Target, an FHA domain-containing protein from the Terrabacteria group: MSSKFGTDPIPALPPTSDLNHLTSNNARLCIISGPQAGITFRLDQIRLVVGRNSPPAVQVDIDLTPCELSSPPMISRRHAELQWVEGELQITDLSSKNGTWVDGEQLTSPAPGLPSAPKVLTTNSKIKFANLETQVVVDGD

Starting binder, a nanobody (VHH): EVQLVESGGGLVQAGGSLRLSCVASGITGPLDNMAWYRQPPGNERDWVATILRRERIYADSVKGRFTVSRDNAKNTLYLQMNSLEPEDTATYYCWDQKRKIWGQGTLVTVSS

A model of the two together, with the target as the first chain:
Amino acid sequence: MSSKFGTDPIPALPPTSDLNHLTSNNARLCIISGPQAGITFRLDQIRLVVGRNSPPAVQVDIDLTPCELSSPPMISRRHAELQWVEGELQITDLSSKNGTWVDGEQLTSPAPGLPSAPKVLTTNSKIKFANLETQVVVDGD
Amino acid sequence: EVQLVESGGGLVQAGGSLRLSCVASGITGPLDNMAWYRQPPGNERDWVATILRRERIYADSVKGRFTVSRDNAKNTLYLQMNSLEPEDTATYYCWDQKRKIWGQGTLVTVSS
């Protein structure tokens, strides 16, 4: 069966949910911009704090310190949190100074100093931590 | 000890093709989480492509023209570069993120 035309139905693309299903075993955060573009982080813990390490006082799970685009740094020490909840990857902004965006929409909190509502992430979600561009990718088995 | 050695660079006319190789000695198991970067003369290093277990991710500037691949039996990472442009002139480096090591680089010059 060559290229599908208007037949009923055109075969759908292969079910991407099986190949692109986002799990803690296959999800990565890929840095897209700046000096560390191309670097990936595994998203393989139930909770992952994203930010700038400042050991010993602040230790994050995803350290974006080398990824800063300019000086002074724009990424907060505890900037955001990624969490696996019932098989879904969710992101919360932890009242960061310069914000977190998902697919162009800024995560907002109900009050100053409080975390944002969680936002569900999917395969290829684009996340900005301040001005740093990143993307969720799936690396299947 | 792990070493990365790139080869395959050279002089090529615009519109041409080249295939770069990165031989990874001392690595056991499949090549994973590796990348190609390039440094144009007098400029900062730019990301080109990353290869994970199955996923391959490309910088926008090379999408559709470059393909990263690997041959685990030969411990070799490849970068197939097609439709080369003068702006692709750079030293190309192989990077292993797991081990945080760079190769020595291979020069690609694209003439108009």
């Amino acid at each position: 069966m060559s290229s599908k035309f208007g037949t009923d139905p055109i075969p759908a693309l292969p079910p991407t949910s099986d190949l692109n299903h986002l799990t803690s075993n296959n999800a990565r955060l890929c840095i897209i911009s700046g000096p560390q573009a191309g670097i990936t982080f595994r998203l393989d813990q139930i909770r992952l704090v994203v930010g700038r390490n400042s050991p010993p006082a602040v230790q994050v799970d995803i350290d974006l310190t080398p990824c800063e685009l300019s000086s002074p740094p724009m990424i907060s020490r505890r900037h955001a949190e990624l969490q696996w909840v019932e098989g879904e990857l969710q992101i919360t902004d932890l009242s960061s100074k310069n914000g977190t965006w998902v697919d162009g929409e800024q995560l907002t909190s109900p009050a100053p100093g409080l975390p944002s509502a969680p936002k569900v992430l999917t395969t290829n979600s684009k996340i900005k931590f301040a001005n740093l561009e990143t993307q969720v990718v799936v690396d299947g088995d | 000890e792990v070493q990365l050695v790139e080869s395959g660079g050279g002089l090529v006319q615009a519109g041409g093709s080249l295939r770069l190789s990165c031989v990874a000695s001392g690595i056991t198991g499949p090549l994973d989480n590796m990348a190609w970067y390039r440094q144009p003369p007098g400029n900062e290093r730019d990301w080109v492509a990353t290869i994970l277990r199955r996923e391959r991710i490309y910088a926008d500037s090379v999408k559709g023209r470059f393909t990263v691949s690997r041959d685990n039996a030969k411990n070799t990472l490849y970068l197939q570069m097609n439709s080369l442009e003068p702006e692709d002139t750079a030293t190309y480096y192989c990077w292993d993120q797991k081990r945080k090591i760079w190769g020595q680089g291979t020069l690609v010059t694209v003439s108009s």

The site comprised target strand residues Arg28, Cys30, Gly38 to Thr40, Arg42, Val137 and Val138, with loop residues including Ala37 and Asp139 to Asp141. Numbering is sequential along each chain and follows no antibody scheme. Binding was never measured; all structures and outcomes here were computed.

In the starting model, binder Tyr37, Thr50 and Gln97 hydrogen-bonded to the target backbone at Ala37, Gly38 and Thr40, respectively, while binder Trp47 lay against Ala37 and Gly38. In the binder's CDR2, Ile57 covered target Cys30 and Val137, and residues 52 to 54 gathered around target Asp139. This design was the first lead, and each variant was made from the current lead.

The Leu52Phe variant was predicted to be about as good a binder as the starting design, which stayed the lead. Leucine had rested against target Asp139, whereas phenylalanine lay on target Ile39, Thr40 and Phe41, with the nanobody in a different pose. The larger ring found another surface without an evident gain.

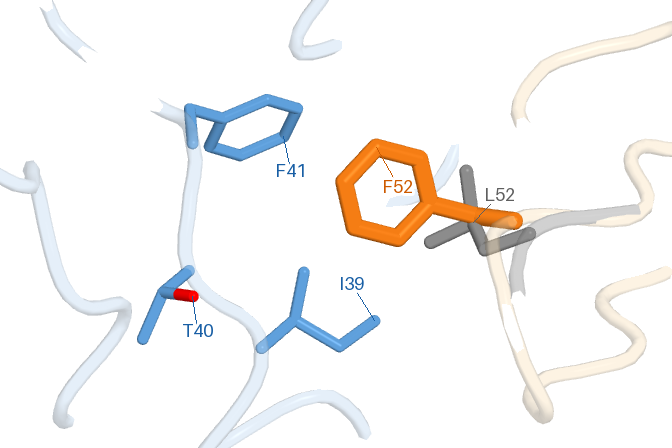
Leu52Phe, with the old side chain in gray, the new one in orange, and target Ile39, Thr40 and Phe41 in blue. Each close-up shows one of several predicted models, with close polar atoms joined by dashes; the text counts only contacts that most of the models share.

Swapping in Thr50Leu + Leu52Tyr weakened predicted binding. The variant could not be placed reliably on the target. Leucine lacks the hydroxyl that Thr50 offered to the backbone of target Gly38, and tyrosine added bulk near target Asp139, so either could have been responsible.

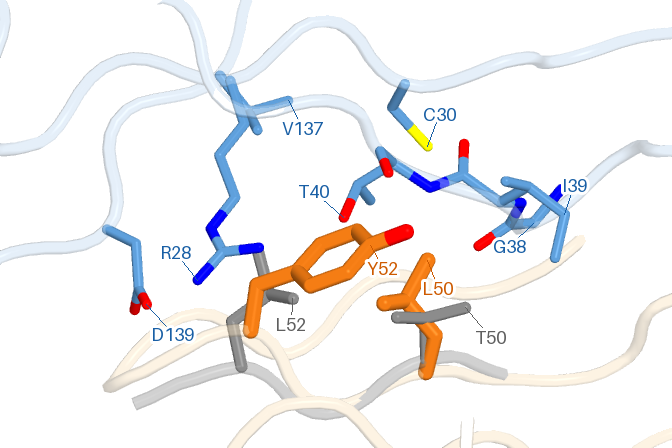
Thr50Leu + Leu52Tyr, with target Gly38, Thr40 and Asp139.

When Asp32Phe + Thr50Val was introduced, the current lead remained the better predicted binder. Phenylalanine removed a CDR1 negative charge that had sat near target Asp139, while valine kept threonine's shape but could not hydrogen-bond to target Gly38. No dependable pose emerged, so any relief of repulsion was apparently outweighed.

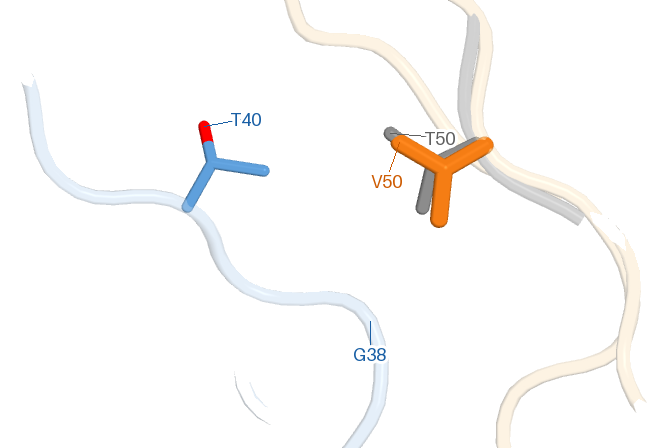
Thr50Val, with target Gly38 and Thr40.

The Arg54Asn + Arg56Thr variant was predicted to be a far better binder and became the current lead. Binder residue 54 kept its backbone hydrogen bond to target Asp139 and its contact with Gly140, and as asparagine it also bonded to the Gly140 backbone and touched Asp141. The pose shifted, bringing binder Trp47 onto target Cys30. Residue 56 had no consistent target contact before or after. A short, neutral amide may have fitted this loop better than a long arginine, but neither mutation was tested alone.

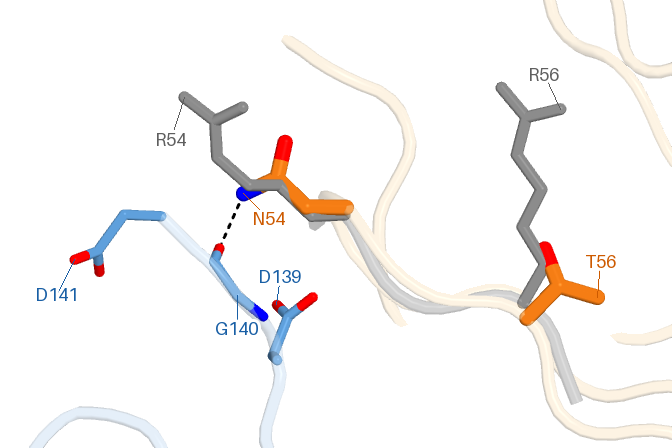
Arg54Asn + Arg56Thr, with target Asp139, Gly140 and Asp141.

Introducing Thr50Ser + Glu55Leu left a far weaker predicted binder. In the lead, Thr50 bonded to target Gly38 and the Glu55 backbone to target Asp139; the variant had no reliable pose. Serine retains a hydroxyl and leucine the same backbone, so these contacts did not readily explain the loss.

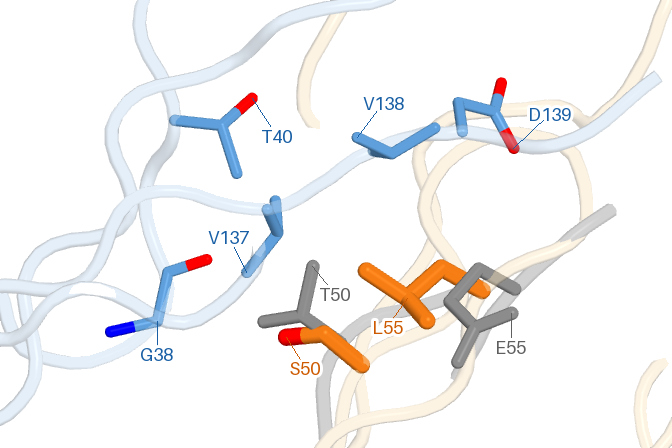
Thr50Ser + Glu55Leu, with target Gly38, Val138 and Asp139.

With Ile57Val in place, the variant was expected to fall far short of the current lead. Isoleucine had covered target Cys30 and Val137, and shortening it by one carbon left no well-defined complex. This hydrophobic patch probably needed the full reach of the longer side chain.

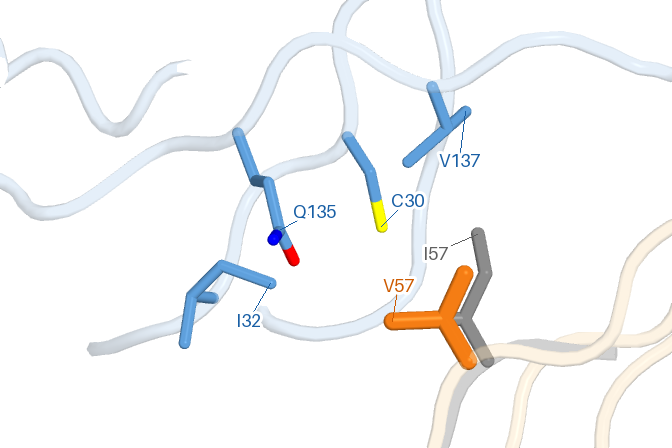
Ile57Val, with target Cys30, Ile32, Gln135 and Val137.

The Thr50Arg variant was computed to be a far worse binder than the current lead. Threonine's hydrogen bond to the backbone of target Gly38 implied a close approach between the chains. A long, charged arginine probably could not fit there, and the model settled on no convincing arrangement.

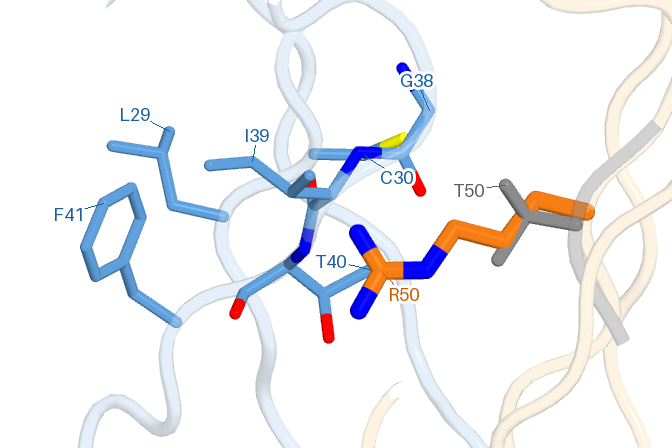
Thr50Arg, with target Cys30, Gly38, Ile39 and Thr40.

Swapping in Asn33Leu greatly weakened predicted binding. Asn33, in the binder's CDR1, had hydrogen-bonded to target Thr40, which a leucine side chain cannot do. The pose became uncertain, suggesting that this spot called for a polar group.

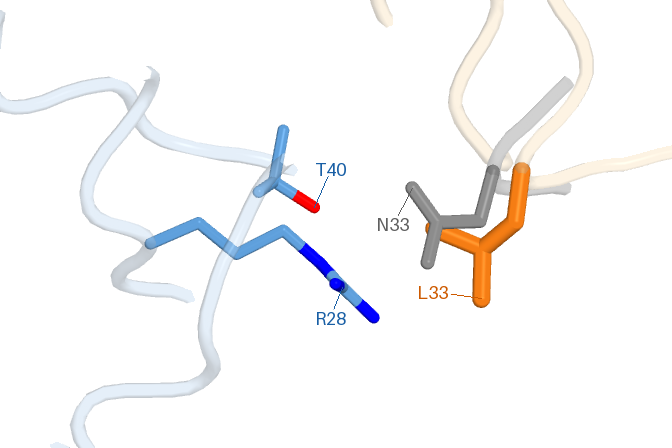
Asn33Leu, with target Arg28 and Thr40.

When Asp32Glu + Thr50Val was introduced, the current lead was by far the better predicted binder. In that lead, Asp32 formed salt bridges with target Arg28 and Arg42 while still lying near Asp139. Glutamate kept the charge on a longer arm, and valine again removed the hydroxyl facing target Gly38. The variant had no trustworthy pose, and the two effects could not be separated.

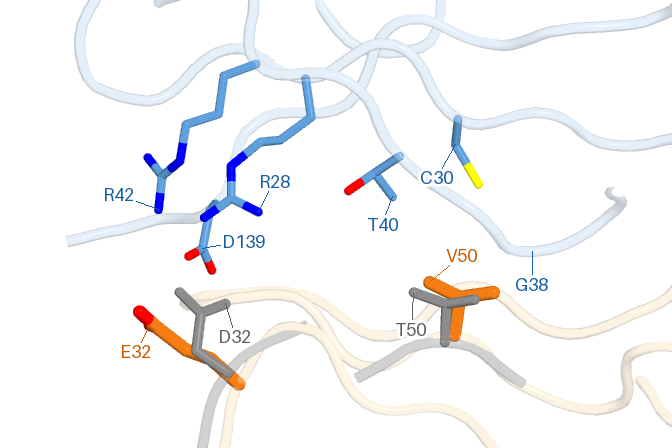
Asp32Glu + Thr50Val, with target Arg28, Gly38, Arg42 and Asp139.

The Leu52Asp variant was predicted to bind far worse than the current lead. Leucine had lain against target Arg28 and Asp139, whereas aspartate gave no clear placement. Losing nonpolar surface and putting a carboxylate beside Asp139 plausibly cost more than any attraction to Arg28 could repay.

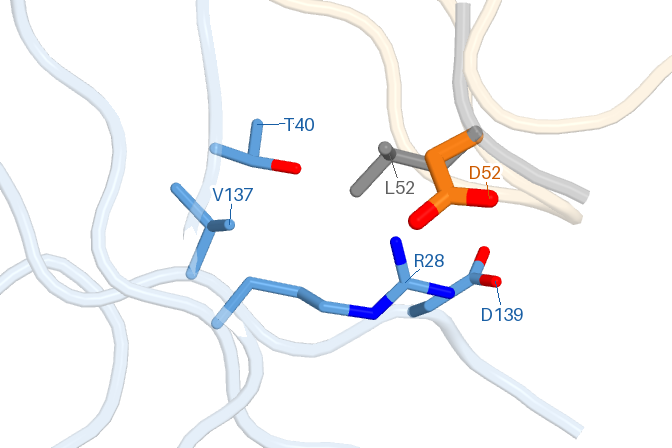
Leu52Asp, with target Arg28, Thr40, Val137 and Asp139.

Introducing Arg53Glu left a weaker predicted binder. The backbone hydrogen bond to target Asp139 survived, but the new side chain put a negative charge near that aspartate, and binder Leu52 lost contact with target Arg28. These costs seemingly outweighed the end of the close approach between binder Asp32 and target Asp139.

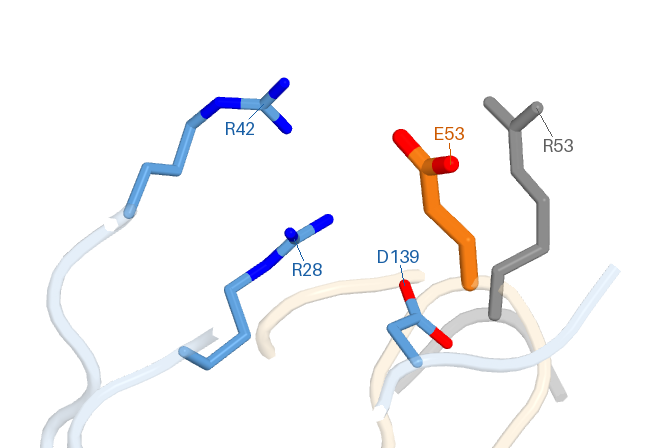
Arg53Glu, with target Arg28, Arg42 and Asp139.

With Asn33Asp, the current lead was outperformed in predicted binding, and the mutation was carried forward. Binder residue 33 traded its hydrogen bond to target Thr40 for salt bridges with target Arg28 and Arg42. Binder Asp32 no longer sat near target Asp139 or held the arginines, and binder Trp47 left target Cys30. Aspartate is nearly the same size as asparagine, so the gain probably came from a better-placed negative charge.

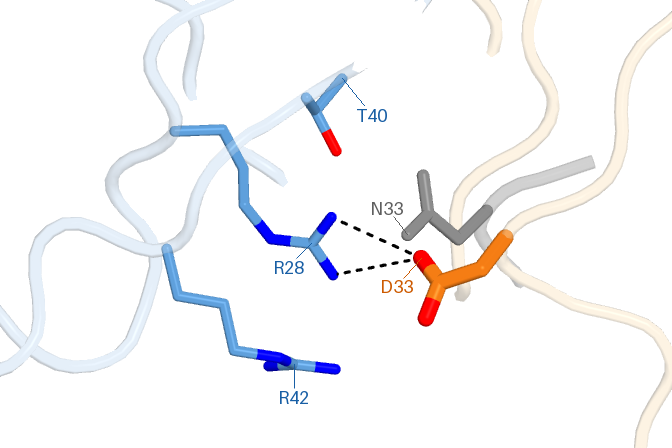
Asn33Asp, with target Arg28, Thr40 and Arg42.

The Asp33Glu + Leu52Pro variant was computed to be a far worse binder than the current lead. Asp33 had bridged target Arg28 and Arg42, and Leu52 had rested on target Arg28 and Asp139, but the variant found no settled position. The longer glutamate may have misplaced the charge, and proline may have distorted the CDR2 backbone.

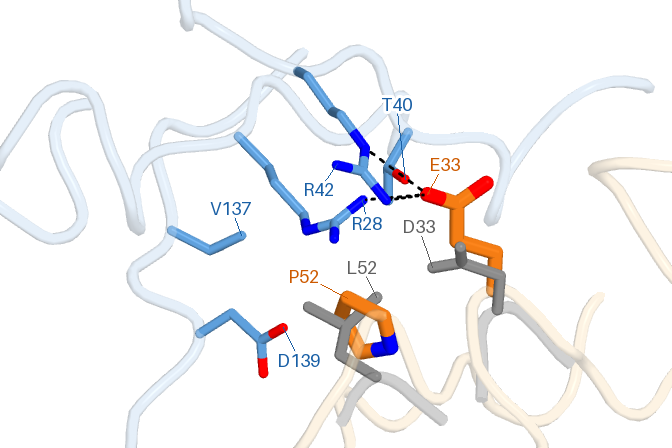
Asp33Glu + Leu52Pro, with target Arg28, Arg42 and Asp139.

Swapping in Asp32Tyr + Glu55Ser left predicted binding about the same, and the variant was not kept. Binder residue 32 went from no consistent contact to grazing target Arg42. Ser55 retained the backbone bond to target Asp139 and added hydrogen bonds to that residue and the Val138 backbone, while binder Asn54 settled against Asp139. The extra contacts brought no clear benefit, perhaps because new hydrogen bonds largely replace bonds to water.

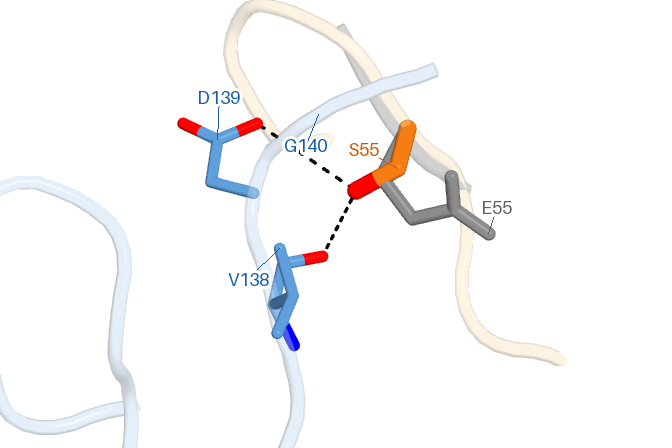
Glu55Ser, with target Val138, Asp139 and Gly140.

With Leu52Lys + Glu55Arg in place, the current lead was expected to remain the better binder. The nanobody adopted a different pose. Lys52 lay on target Ile39 and Phe41 and bonded to the Thr40 backbone, while Arg55 touched target Ile39 and bonded to the Ala37 backbone. Both positions had left target Asp139, possibly because lysine was repelled by target Arg28, which leucine had touched.

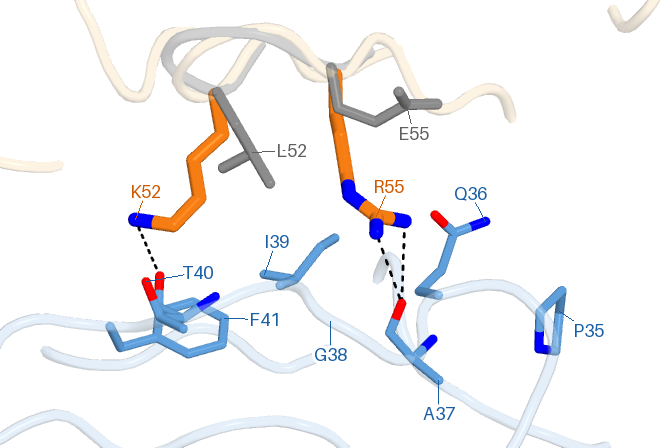
Leu52Lys + Glu55Arg, with target Ala37, Ile39, Thr40 and Phe41.

The Leu52Tyr + Arg53Ile variant was predicted to be a far worse binder than the current lead. No credible complex formed. Tyrosine may have been too bulky for leucine's place against target Arg28 and Asp139, while isoleucine removed a positive charge from a residue whose backbone had bonded to that aspartate.

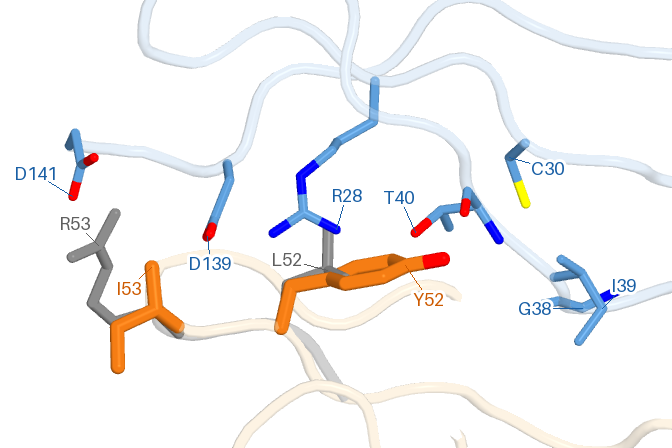
Leu52Tyr + Arg53Ile, with target Arg28, Thr40, Asp139 and Asp141.

Introducing Arg53Lys + Gln97Tyr greatly weakened predicted binding. Lysine preserved the charge at binder residue 53, whose bond to target Asp139 had used only its backbone. Gln97, in CDR3, had lain on target Ile39 and bonded to the Thr40 backbone, a fit that a rigid ring might not reproduce. Tyrosine was the more drastic change, but the pose was unresolved and neither mutation was isolated.

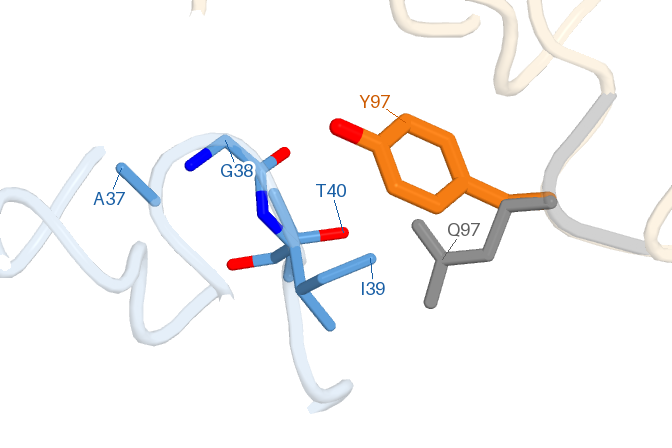
Gln97Tyr, with target Ala37, Gly38, Ile39 and Thr40.

When Leu52Pro + Ile57Gly was introduced, the current lead stayed far ahead in predicted binding. Glycine removed the side chain covering target Cys30 and Val137, and proline replaced the leucine against target Arg28 and Asp139. The variant lacked a reliable pose, consistent with the earlier loss from merely shortening Ile57.

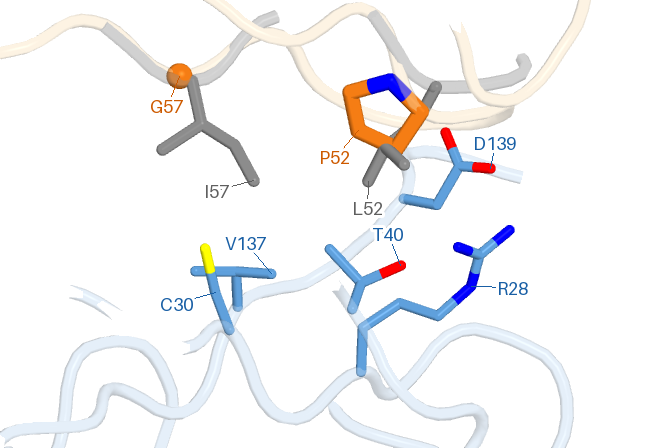
Leu52Pro + Ile57Gly, with target Arg28, Cys30, Val137 and Asp139.

The best design overall, predicted to bind far better than the start, carried Asn33Asp + Arg54Asn + Arg56Thr: EVQLVESGGGLVQAGGSLRLSCVASGITGPLDDMAWYRQPPGNERDWVATILRNETIYADSVKGRFTVSRDNAKNTLYLQMNSLEPEDTATYYCWDQKRKIWGQGTLVTVSS

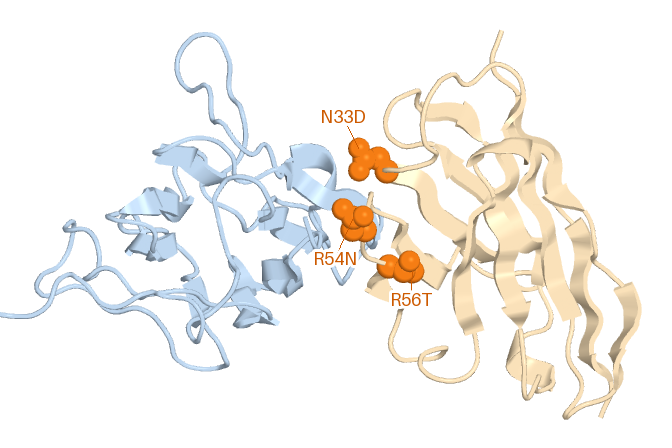
The final complex, with the target in pale blue, the binder in pale orange, and the side chains of binder Asp33, Asn54 and Thr56 as orange spheres.

The predictions favored a short acidic side chain at binder position 33, facing target Arg28 and Arg42, and a full-length isoleucine at 57 over target Cys30 and Val137. Around target Asp139, they favored a medium-sized nonpolar residue at binder position 52, backbone hydrogen bonds from 53 to 55, and the neutral Asn54 and Thr56 pair over two arginines. Along target Ala37 to Thr40, binder Tyr37, Thr50 and Gln97 supplied hydrogen bonds to the backbone, while binder Trp47 and Trp95 added aromatic packing.

The changes to avoid, on these predictions, were an acid at binder position 52 or 53, leucine at 33, arginine at 50 and a shorter side chain at 57. Every variant that replaced Thr50 fared worse, as did those with proline or tyrosine at 52, although all but Thr50Arg carried a second mutation.